# Reading a nanobody interface, substitution by substitution

The target is a PilT domain-containing protein from Desulfonatronospira.

Target sequence, possibly a single domain of the protein: MKDKTFLDTNIFVYAIDSSGREKAKSQKARKVINEYVANMNGVISTQVMQEFFVVATCKITKKLSVDQALEYMRCISVLEIVYPDENMVFAAARKVKKYQMSFWDAMIIQSAQVSGCYFLLSEDLQHGSEVGGVKIINPFA

Starting nanobody, numbered sequentially rather than by an antibody scheme: EVQLVESGGGLVQAGESLRLSCAASGSTSNIYYMGWYRQPPGKQREGVAAIFSTGTLAYAESVKGRFAISKANAKNTVYLQMNSLRPEDTAVYYCKVNVNDVIYWGQGTQVTVSS

The two are predicted to dock like this:
Amino acid sequence: MKDKTFLDTNIFVYAIDSSGREKAKSQKARKVINEYVANMNGVISTQVMQEFFVVATCKITKKLSVDQALEYMRCISVLEIVYPDENMVFAAARKVKKYQMSFWDAMIIQSAQVSGCYFLLSEDLQHGSEVGGVKIINPFA
Amino acid sequence: EVQLVESGGGLVQAGESLRLSCAASGSTSNIYYMGWYRQPPGKQREGVAAIFSTGTLAYAESVKGRFAISKANAKNTVYLQMNSLRPEDTAVYYCKVNVNDVIYWGQGTQVTVSS
């Protein structure tokens, strides 16, 4: 079975955060991302890229410039990219009703399902839970 | 504007080898990486191998030791040497490149490995 794994936005935000506020998580995130890039078994979506850009350039303490964010996004774009479509939006909306989760979390999970990921790495989603065959793992726990 | 042409696919027996090539033409300054991705029948696309402008290489675990990616910079061409082919390597293989923040994909080349 392939270890295809979806990486949620917060993993990448930790990886580029140079403020020093979460050094251990930043080091872990960089190591995890490097392993998935080197093994070509990581997956992200355009939603992850969009969220990363906004957080990295607008919200963290030591913000990236647009050029720095673009450079990082070029790196991670070697990962397999899921491009959400209309059918995925409808499926995510049904997850909101079924699982009582936010729409944006449902979109992340839907992207992991459609791309065939068995694992989803995220700090913000419930560690150890399983939704639609996708097992959620907090790599910082 | 960049155009990618893949070649080298075909039908082979398990254990045999193929070499794919992907030639980039047009405005090819600032190529950040070139990579190979494949879509097996009835499955989602997956990454196979990539070569970054720094020379760094990446390989899917399922192909390590069997496949080798390389590039000829003077030709803007990336190669995928596929040795010890297996039926599960059967897929359409696609070349992808990032040039000046624009993503280009080749049209795909079929590789079929019979047992």
């Amino acid at each position: 079975m392939k270890d295809k794994t979806f990486l949620d936005t917060n993993i990448f935000v930790y990886a580029i955060d140079s403020s020093g506020r979460e050094k251990a998580k930043s080091q872990k995130a960089r190591k995890v991302i490097n392993e998935y890039v080197a093994n070509m078994n990581g997956v992200i979506s355009t939603q992850v890229m969009q969220e990363f850009f906004v957080v990295a350039t607008c919200k963290i303490t030591k913000k990236l410039s647009v050029d720095q964010a673009l450079e990082y996004m070029r790196c991670i774009s070697v990962l397999e990219i899921v491009y959400p479509d209309e059918n995925m939006v409808f499926a995510a909306a049904r997850k909101v009703k079924k699982y009582q989760m936010s729409f944006w979390d449902a979109m992340i999970i839907q992207s992991a399902q459609v791309s065939g990921c068995y694992f989803l790495l995220s700090e913000d989603l419930q560690h150890g839970s399983e939704v639609g065959g996708v097992k959620i793992i907090n790599p910082f726990a | 504007e960049v155009q990618l042409v893949e070649s080298g696919g075909g039908l082979v027996q398990a254990g045999e080898s193929l070499r794919l090539s992907c030639a980039a033409s047009g405005s090819t300054s600032n190529i950040y990486y070139m990579g190979w991705y494949r879509q097996p029948p009835g499955k989602q696309r997956e990454g196979v191998a990539a070569i970054f402008s720094t020379g760094t290489l990446a390989y899917a675990e399922s192909v390590k030791g069997r496949f080798a990616i390389s590039k000829a910079n003077a030709k803007n061409t990336v190669y995928l040497q596929m040795n010890s082919l297996r039926p599960e390597d059967t897929a359409v293989y696609y070349c992808k490149v990032n040039v000046n923040d624009v993503i280009y994909w080749g049209q795909g080349t079929q590789v079929t490995v019979s047992s």

Nothing here is measured: every structure and outcome is a computed prediction.

## Trial 1: Y32K and N98I

In the Y32K and N98I double mutant, predicted binding is greatly diminished. The starting design remains the incumbent, meaning the best design so far.

The binder's Tyr32, in CDR1, rests against target Arg74 and Cys75, while its Asn98, in CDR3, only grazes target Arg74 and Ser77. The variant cannot be placed reliably on the target, so there are no new contacts to inspect. A lysine near an arginine may be repelled, but neither substitution can be blamed alone.

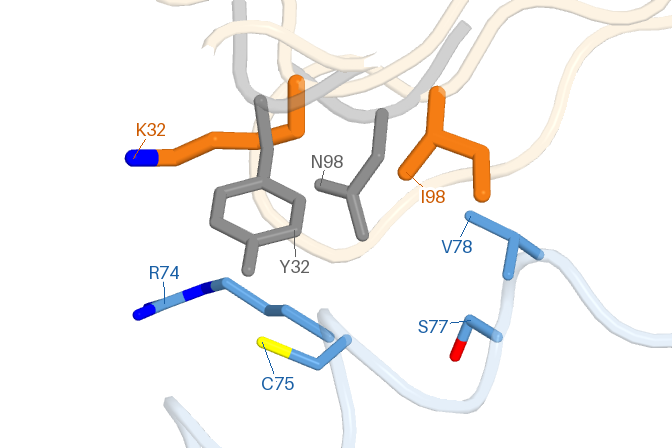
Y32K and N98I beside target Arg74, Cys75, Ser77 and Val78, with old side chains in gray, new ones in orange and target residues in blue. These views use one predicted model apiece and draw its polar contacts as dashes; the text counts only contacts that most of the models share.

## Trial 2: Y32H and Y33N

For predicted binding, Y32H with Y33N is roughly neutral, and the incumbent stays.

The binder's His32 still leans on target Arg74 but loses Cys75. Next door in CDR1, Tyr33 lies against target Ser77 and Val78, hydrogen bonding to the serine's backbone and side chain. Asn33 keeps the Val78 contact and bonds to the Arg74 backbone instead, while the binder's Ala50 also reaches Val78. A flat ring and a polar amide together seem to make an adequate alternative to the tyrosines.

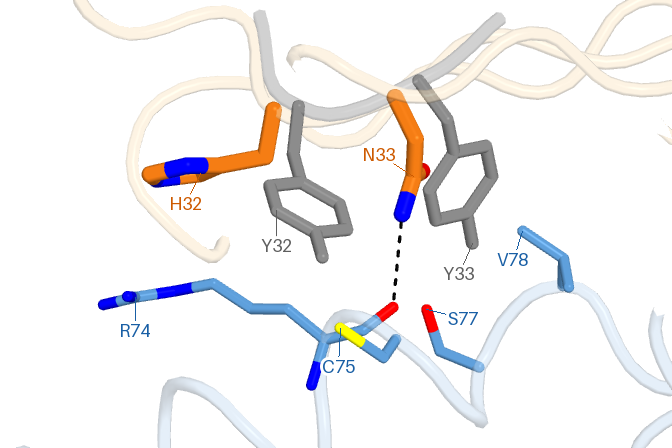
Y32H and Y33N with target Arg74, Cys75, Ser77 and Val78.

## Trial 3: F52L

The F52L variant is predicted to bind about as well as the incumbent, and it is not carried forward.

The binder's Phe52, in CDR2, sits against target Val37 and Val78, and leucine touches the same pair. Valine side chains offer only hydrocarbon surface, so an aliphatic partner apparently serves as well as an aromatic one.

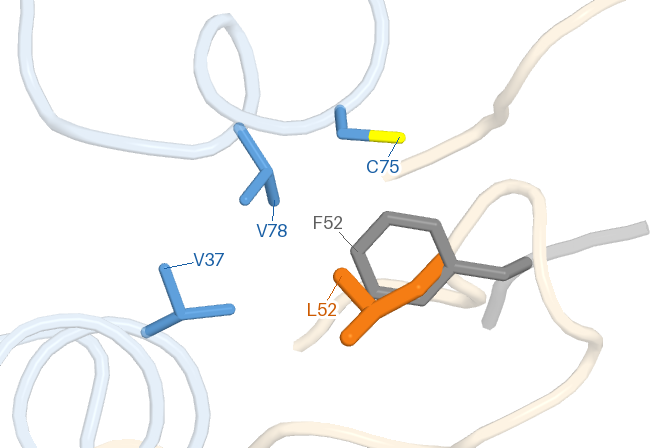
F52L with target Val37, Cys75 and Val78.

## Trial 4: Y32N

With Y32N included, the binder is expected to underperform the incumbent, so the tyrosine stays.

The binder's Asn32 keeps contact with target Arg74 and gives up Cys75. Histidine loses Cys75 too, without an evident cost, so that loss may not be the whole explanation. A ring lying against the arginine may be what matters, although histidine's accompanying substitution clouds the comparison.

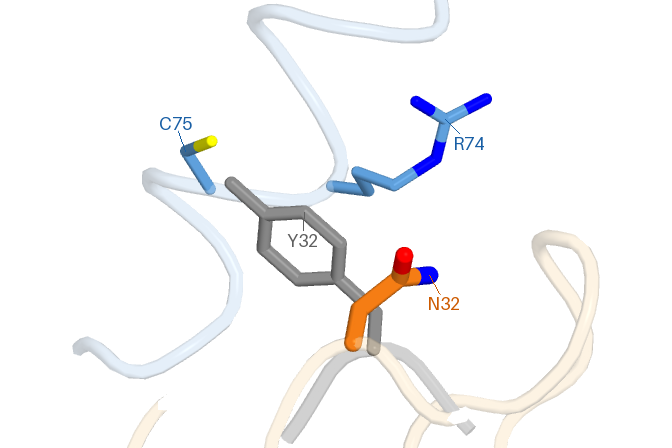
Y32N with target Arg74 and Cys75.

## Trial 5: Y33G and Y59W

Set against the incumbent, the pair Y33G and Y59W falls far behind in the predictions and is dropped.

Glycine at binder position 33 makes no lasting contact, giving up tyrosine's hydrogen bonds to target Ser77 and its fit against Val78. In CDR2, Trp59 retains Tyr59's backbone-to-backbone hydrogen bond with target Ala38. The visible damage points to the glycine, but a cost from the bulky tryptophan cannot be excluded.

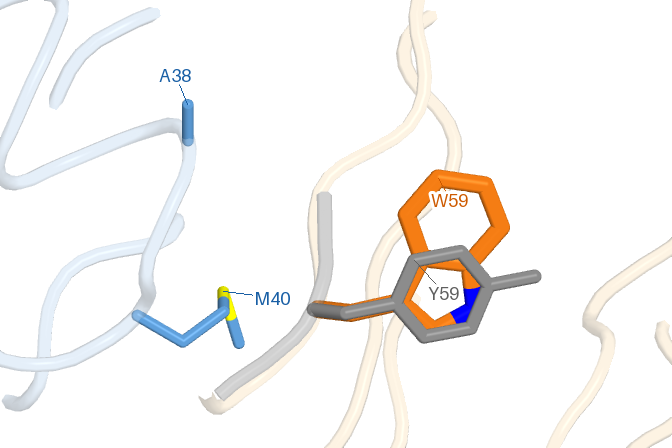
Y59W with target Ala38 and Met40.

## Trial 6: D101P

In the D101P mutant, predicted binding is diminished, and the incumbent stands.

The binder's Asp101, in CDR3, forms a salt bridge with target Arg74. Proline still touches that arginine and hydrogen bonds to it through the backbone, but carries no charge. The binder's Tyr32 also loses its contact with Arg74.

There are gains: binder Tyr33 and Tyr37 make new contacts with target Val78, and binder Asn98 bonds to the Arg74 backbone. These apparently fail to compensate, suggesting that the charge pair, and perhaps the tyrosine beside it, matter more.

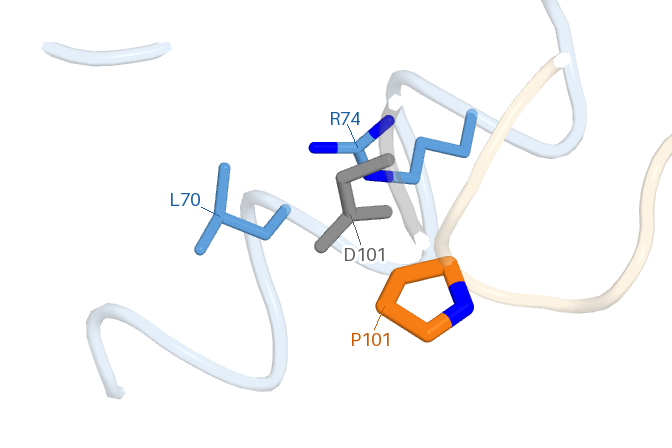
D101P with target Leu70 and Arg74.

## Trial 7: Y59F

For binding to the target, Y59F is computed to be about neutral, and it is not kept.

Binder residue 59 meets target Ala38 backbone to backbone, both before and after. The tyrosine hydroxyl takes no part in that hydrogen bond, which probably explains why removing it matters little.

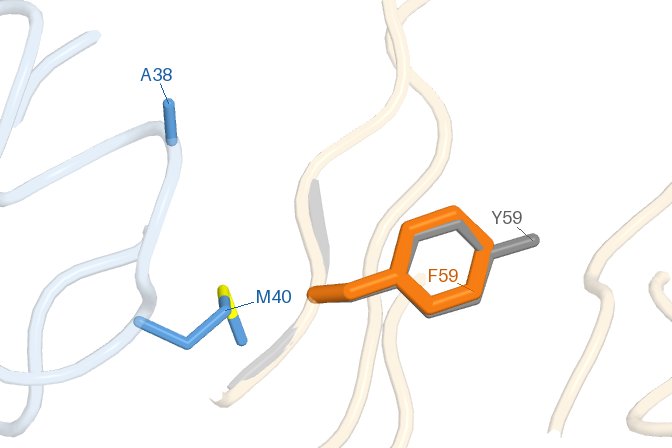
Y59F with target Ala38 and Met40.

## Trial 8: A58N

The A58N variant and the incumbent are predicted to bind about equally, so alanine remains.

At this CDR2 position, asparagine touches target Ala38 and Met40 just as alanine does. Elsewhere, binder Tyr33 sits less snugly against target Ser77, and framework Gln44 loses its hydrogen bond to the backbone of target Val114. The new amide finds no hydrogen bonding partner on the target, so it seems to be accommodated without adding anything.

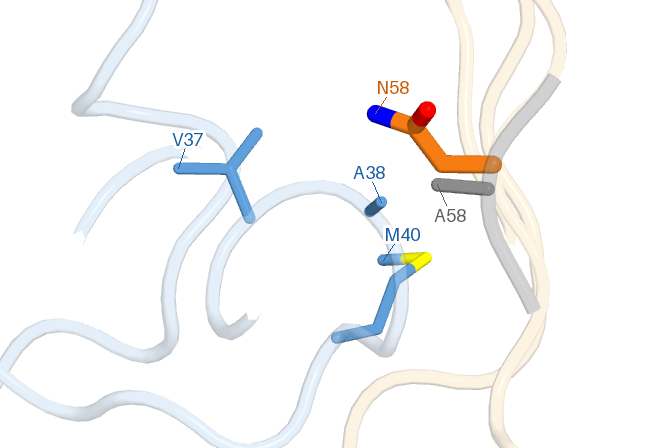
A58N with target Val37, Ala38 and Met40.

## Trial 9: Y33K

Carrying Y33K, the binder is expected to fall far short of the incumbent, and the substitution is discarded.

The binder's Tyr33 engages target Ser77 and Val78, whereas the lysine variant yields no trustworthy arrangement of the complex. This single change shows how sensitive the position is. Asparagine is tolerated alongside Y32H, so a ring is not always required. More plausibly, lysine fails to replace the hydrogen bonds and brings a positive charge near target Arg74.

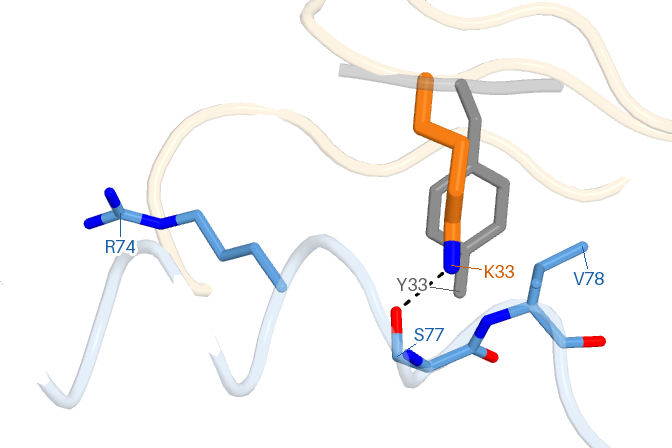
Y33K with target Arg74, Ser77 and Val78.

## Trial 10: Y32R

Compared with the incumbent, Y32R underperforms in predicted binding and is left behind.

The binder's Arg32 gains a salt bridge with target Glu71, but loses tyrosine's contact with Cys75 and sits close to the positively charged Arg74. Hydrogen bonds also appear from binder Tyr33 to the target's Val78 backbone, and from the binder's Asn100 backbone to Arg74. Repulsion between the arginines, along with the missing ring, may outweigh these gains. A salt bridge has to be judged together with its neighbours.

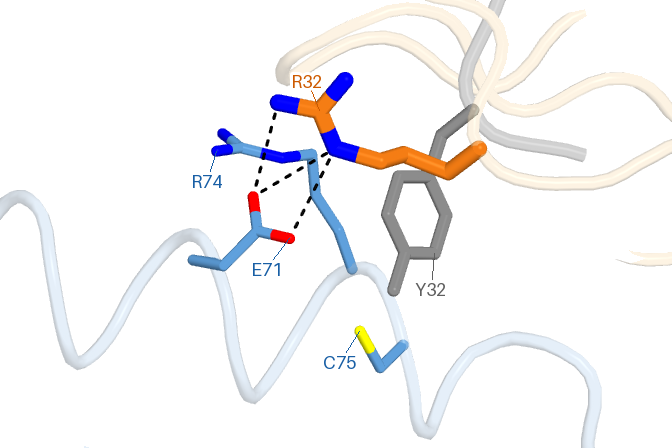
Y32R with target Glu71, Arg74 and Cys75.

## Trial 11: Y59I

In the Y59I mutant, predicted binding is enhanced, and this design becomes the incumbent.

The binder's Ile59 makes the same backbone hydrogen bond with target Ala38 as tyrosine, phenylalanine and tryptophan do, so the contacts do not explain the gain. Beta-branched residues favor extended backbones, and isoleucine might steady this stretch of CDR2, but that is conjecture.

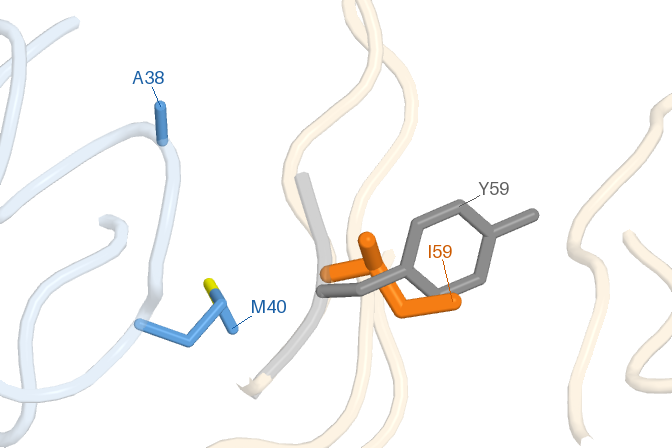
Y59I with target Ala38 and Met40.

## Trial 12: F52Y and A58L

For predicted binding, F52Y with A58L is beneficial. Both join Y59I in the new incumbent.

Going into this trial, the binder's Phe52 touches target Val78. Tyr52 instead lies against Cys75 and hydrogen bonds to its backbone, an option that the hydroxyl provides. Meanwhile, binder position 58 goes from touching target Ala38 and Met40 to covering Val37, Met40 and Val78, a nonpolar patch well suited to leucine. Either substitution, or both, could account for the improvement.

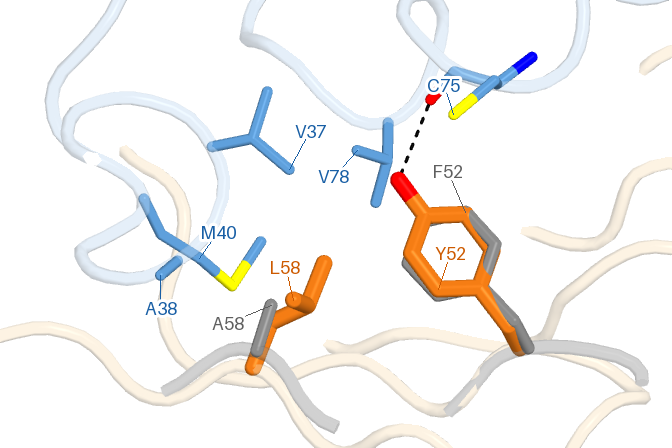
F52Y and A58L with target Val37, Ala38, Met40, Cys75 and Val78.

## Trial 13: N98L

The N98L variant is predicted to bind better, and it takes over as the incumbent.

Where the binder's Asn98 merely brushes target Arg74 and Ser77, leucine settles against Arg74. Arginine has a hydrocarbon stem as well as a charged tip, so a nonpolar neighbour can suit it. Binder Tyr32 also gains a hydrogen bond to target Glu71, and binder Tyr33 gains one to the target's Val78 backbone, so part of the benefit may be indirect. The similar isoleucine appears in trial 1, where Y32K or its different branching could explain the opposite result.

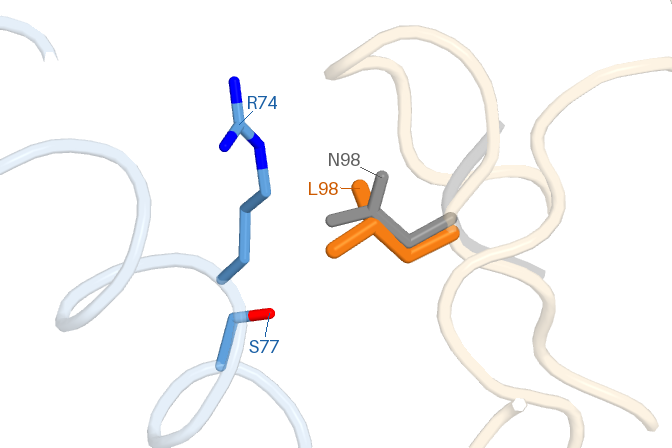
N98L with target Arg74 and Ser77.

## Trial 14: Y52F and K96L

With Y52F and K96L included, the binder is expected to trail the incumbent by a wide margin. Neither is kept.

The binder's Tyr52 and its CDR3 residue Lys96 hydrogen bond to the target backbone at Cys75 and Ser77, respectively. Neither replacement side chain can do so, and the modelled complex is too uncertain to read. Earlier designs hold together with Phe52, which casts more suspicion on K96L, though this trial does not separate them.

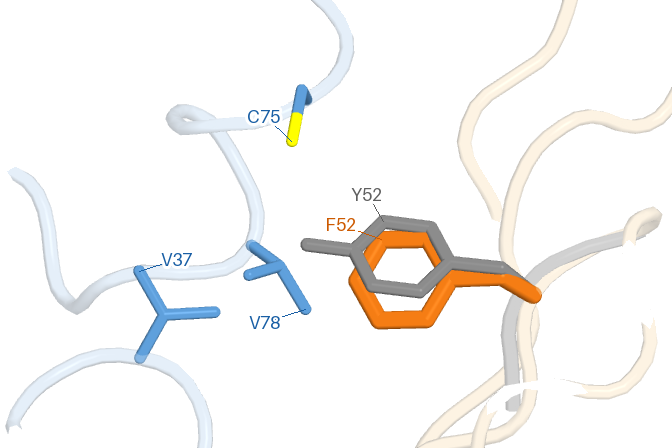
Y52F, laid onto the earlier design's pose, with target Val37, Cys75 and Val78.

## Trial 15: L58P

Set against the incumbent, L58P comes out about level in predicted binding, and leucine stays.

The binder's Pro58 retains leucine's contacts with target Val37, Ala38 and Met40 but no longer reaches Val78. That contact therefore looks dispensable here, and the position seems to accept proline's constrained backbone.

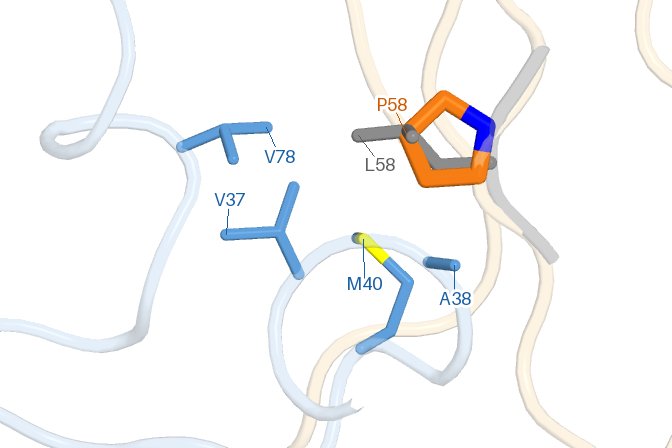
L58P with target Val37, Ala38, Met40 and Val78.

## What this target wants from a binder

The best design overall comes from trial 13 and carries F52Y, A58L, Y59I and N98L. It is predicted to bind far better than the starting nanobody, with a confidently modelled interface.

Final sequence: EVQLVESGGGLVQAGESLRLSCAASGSTSNIYYMGWYRQPPGKQREGVAAIYSTGTLLIAESVKGRFAISKANAKNTVYLQMNSLRPEDTAVYYCKVLVNDVIYWGQGTQVTVSS

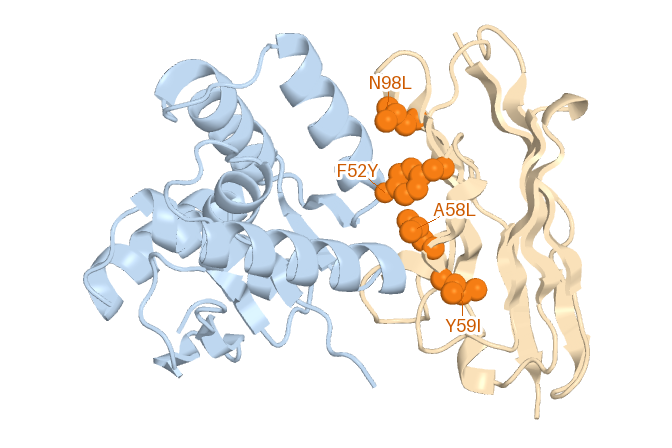
The final complex, with the target in pale blue, the binder in pale orange and side chains that differ from the start as orange spheres.

The predictions favor surrounding target Arg74 with complementary binder side chains: a ring at 32, leucine at 98 and a negatively charged aspartate at 101. Along target Cys75, Ser77 and Val78, they favor side chains that hydrogen bond to the backbone, here the binder's Tyr33, Tyr52 and Lys96.

The nonpolar patch around target Val37 and Met40 is more forgiving, accepting leucine or proline at binder position 58. At 59 the contact runs through the backbone, and isoleucine is preferred for reasons that remain unclear.

Other binder residues contribute but go untested. Tyr37 and Ala50 rest on target Met40, Tyr37 and Gln44 bond to the target backbone at Val78 and Val114, respectively, and Arg45 forms a salt bridge with target Glu80.

The predictions argue against positive charge at binder positions 32 and 33, asparagine at 32 and proline at 101. With less certainty, because the evidence comes from paired substitutions, they also disfavor glycine at 33 and leucine at 96.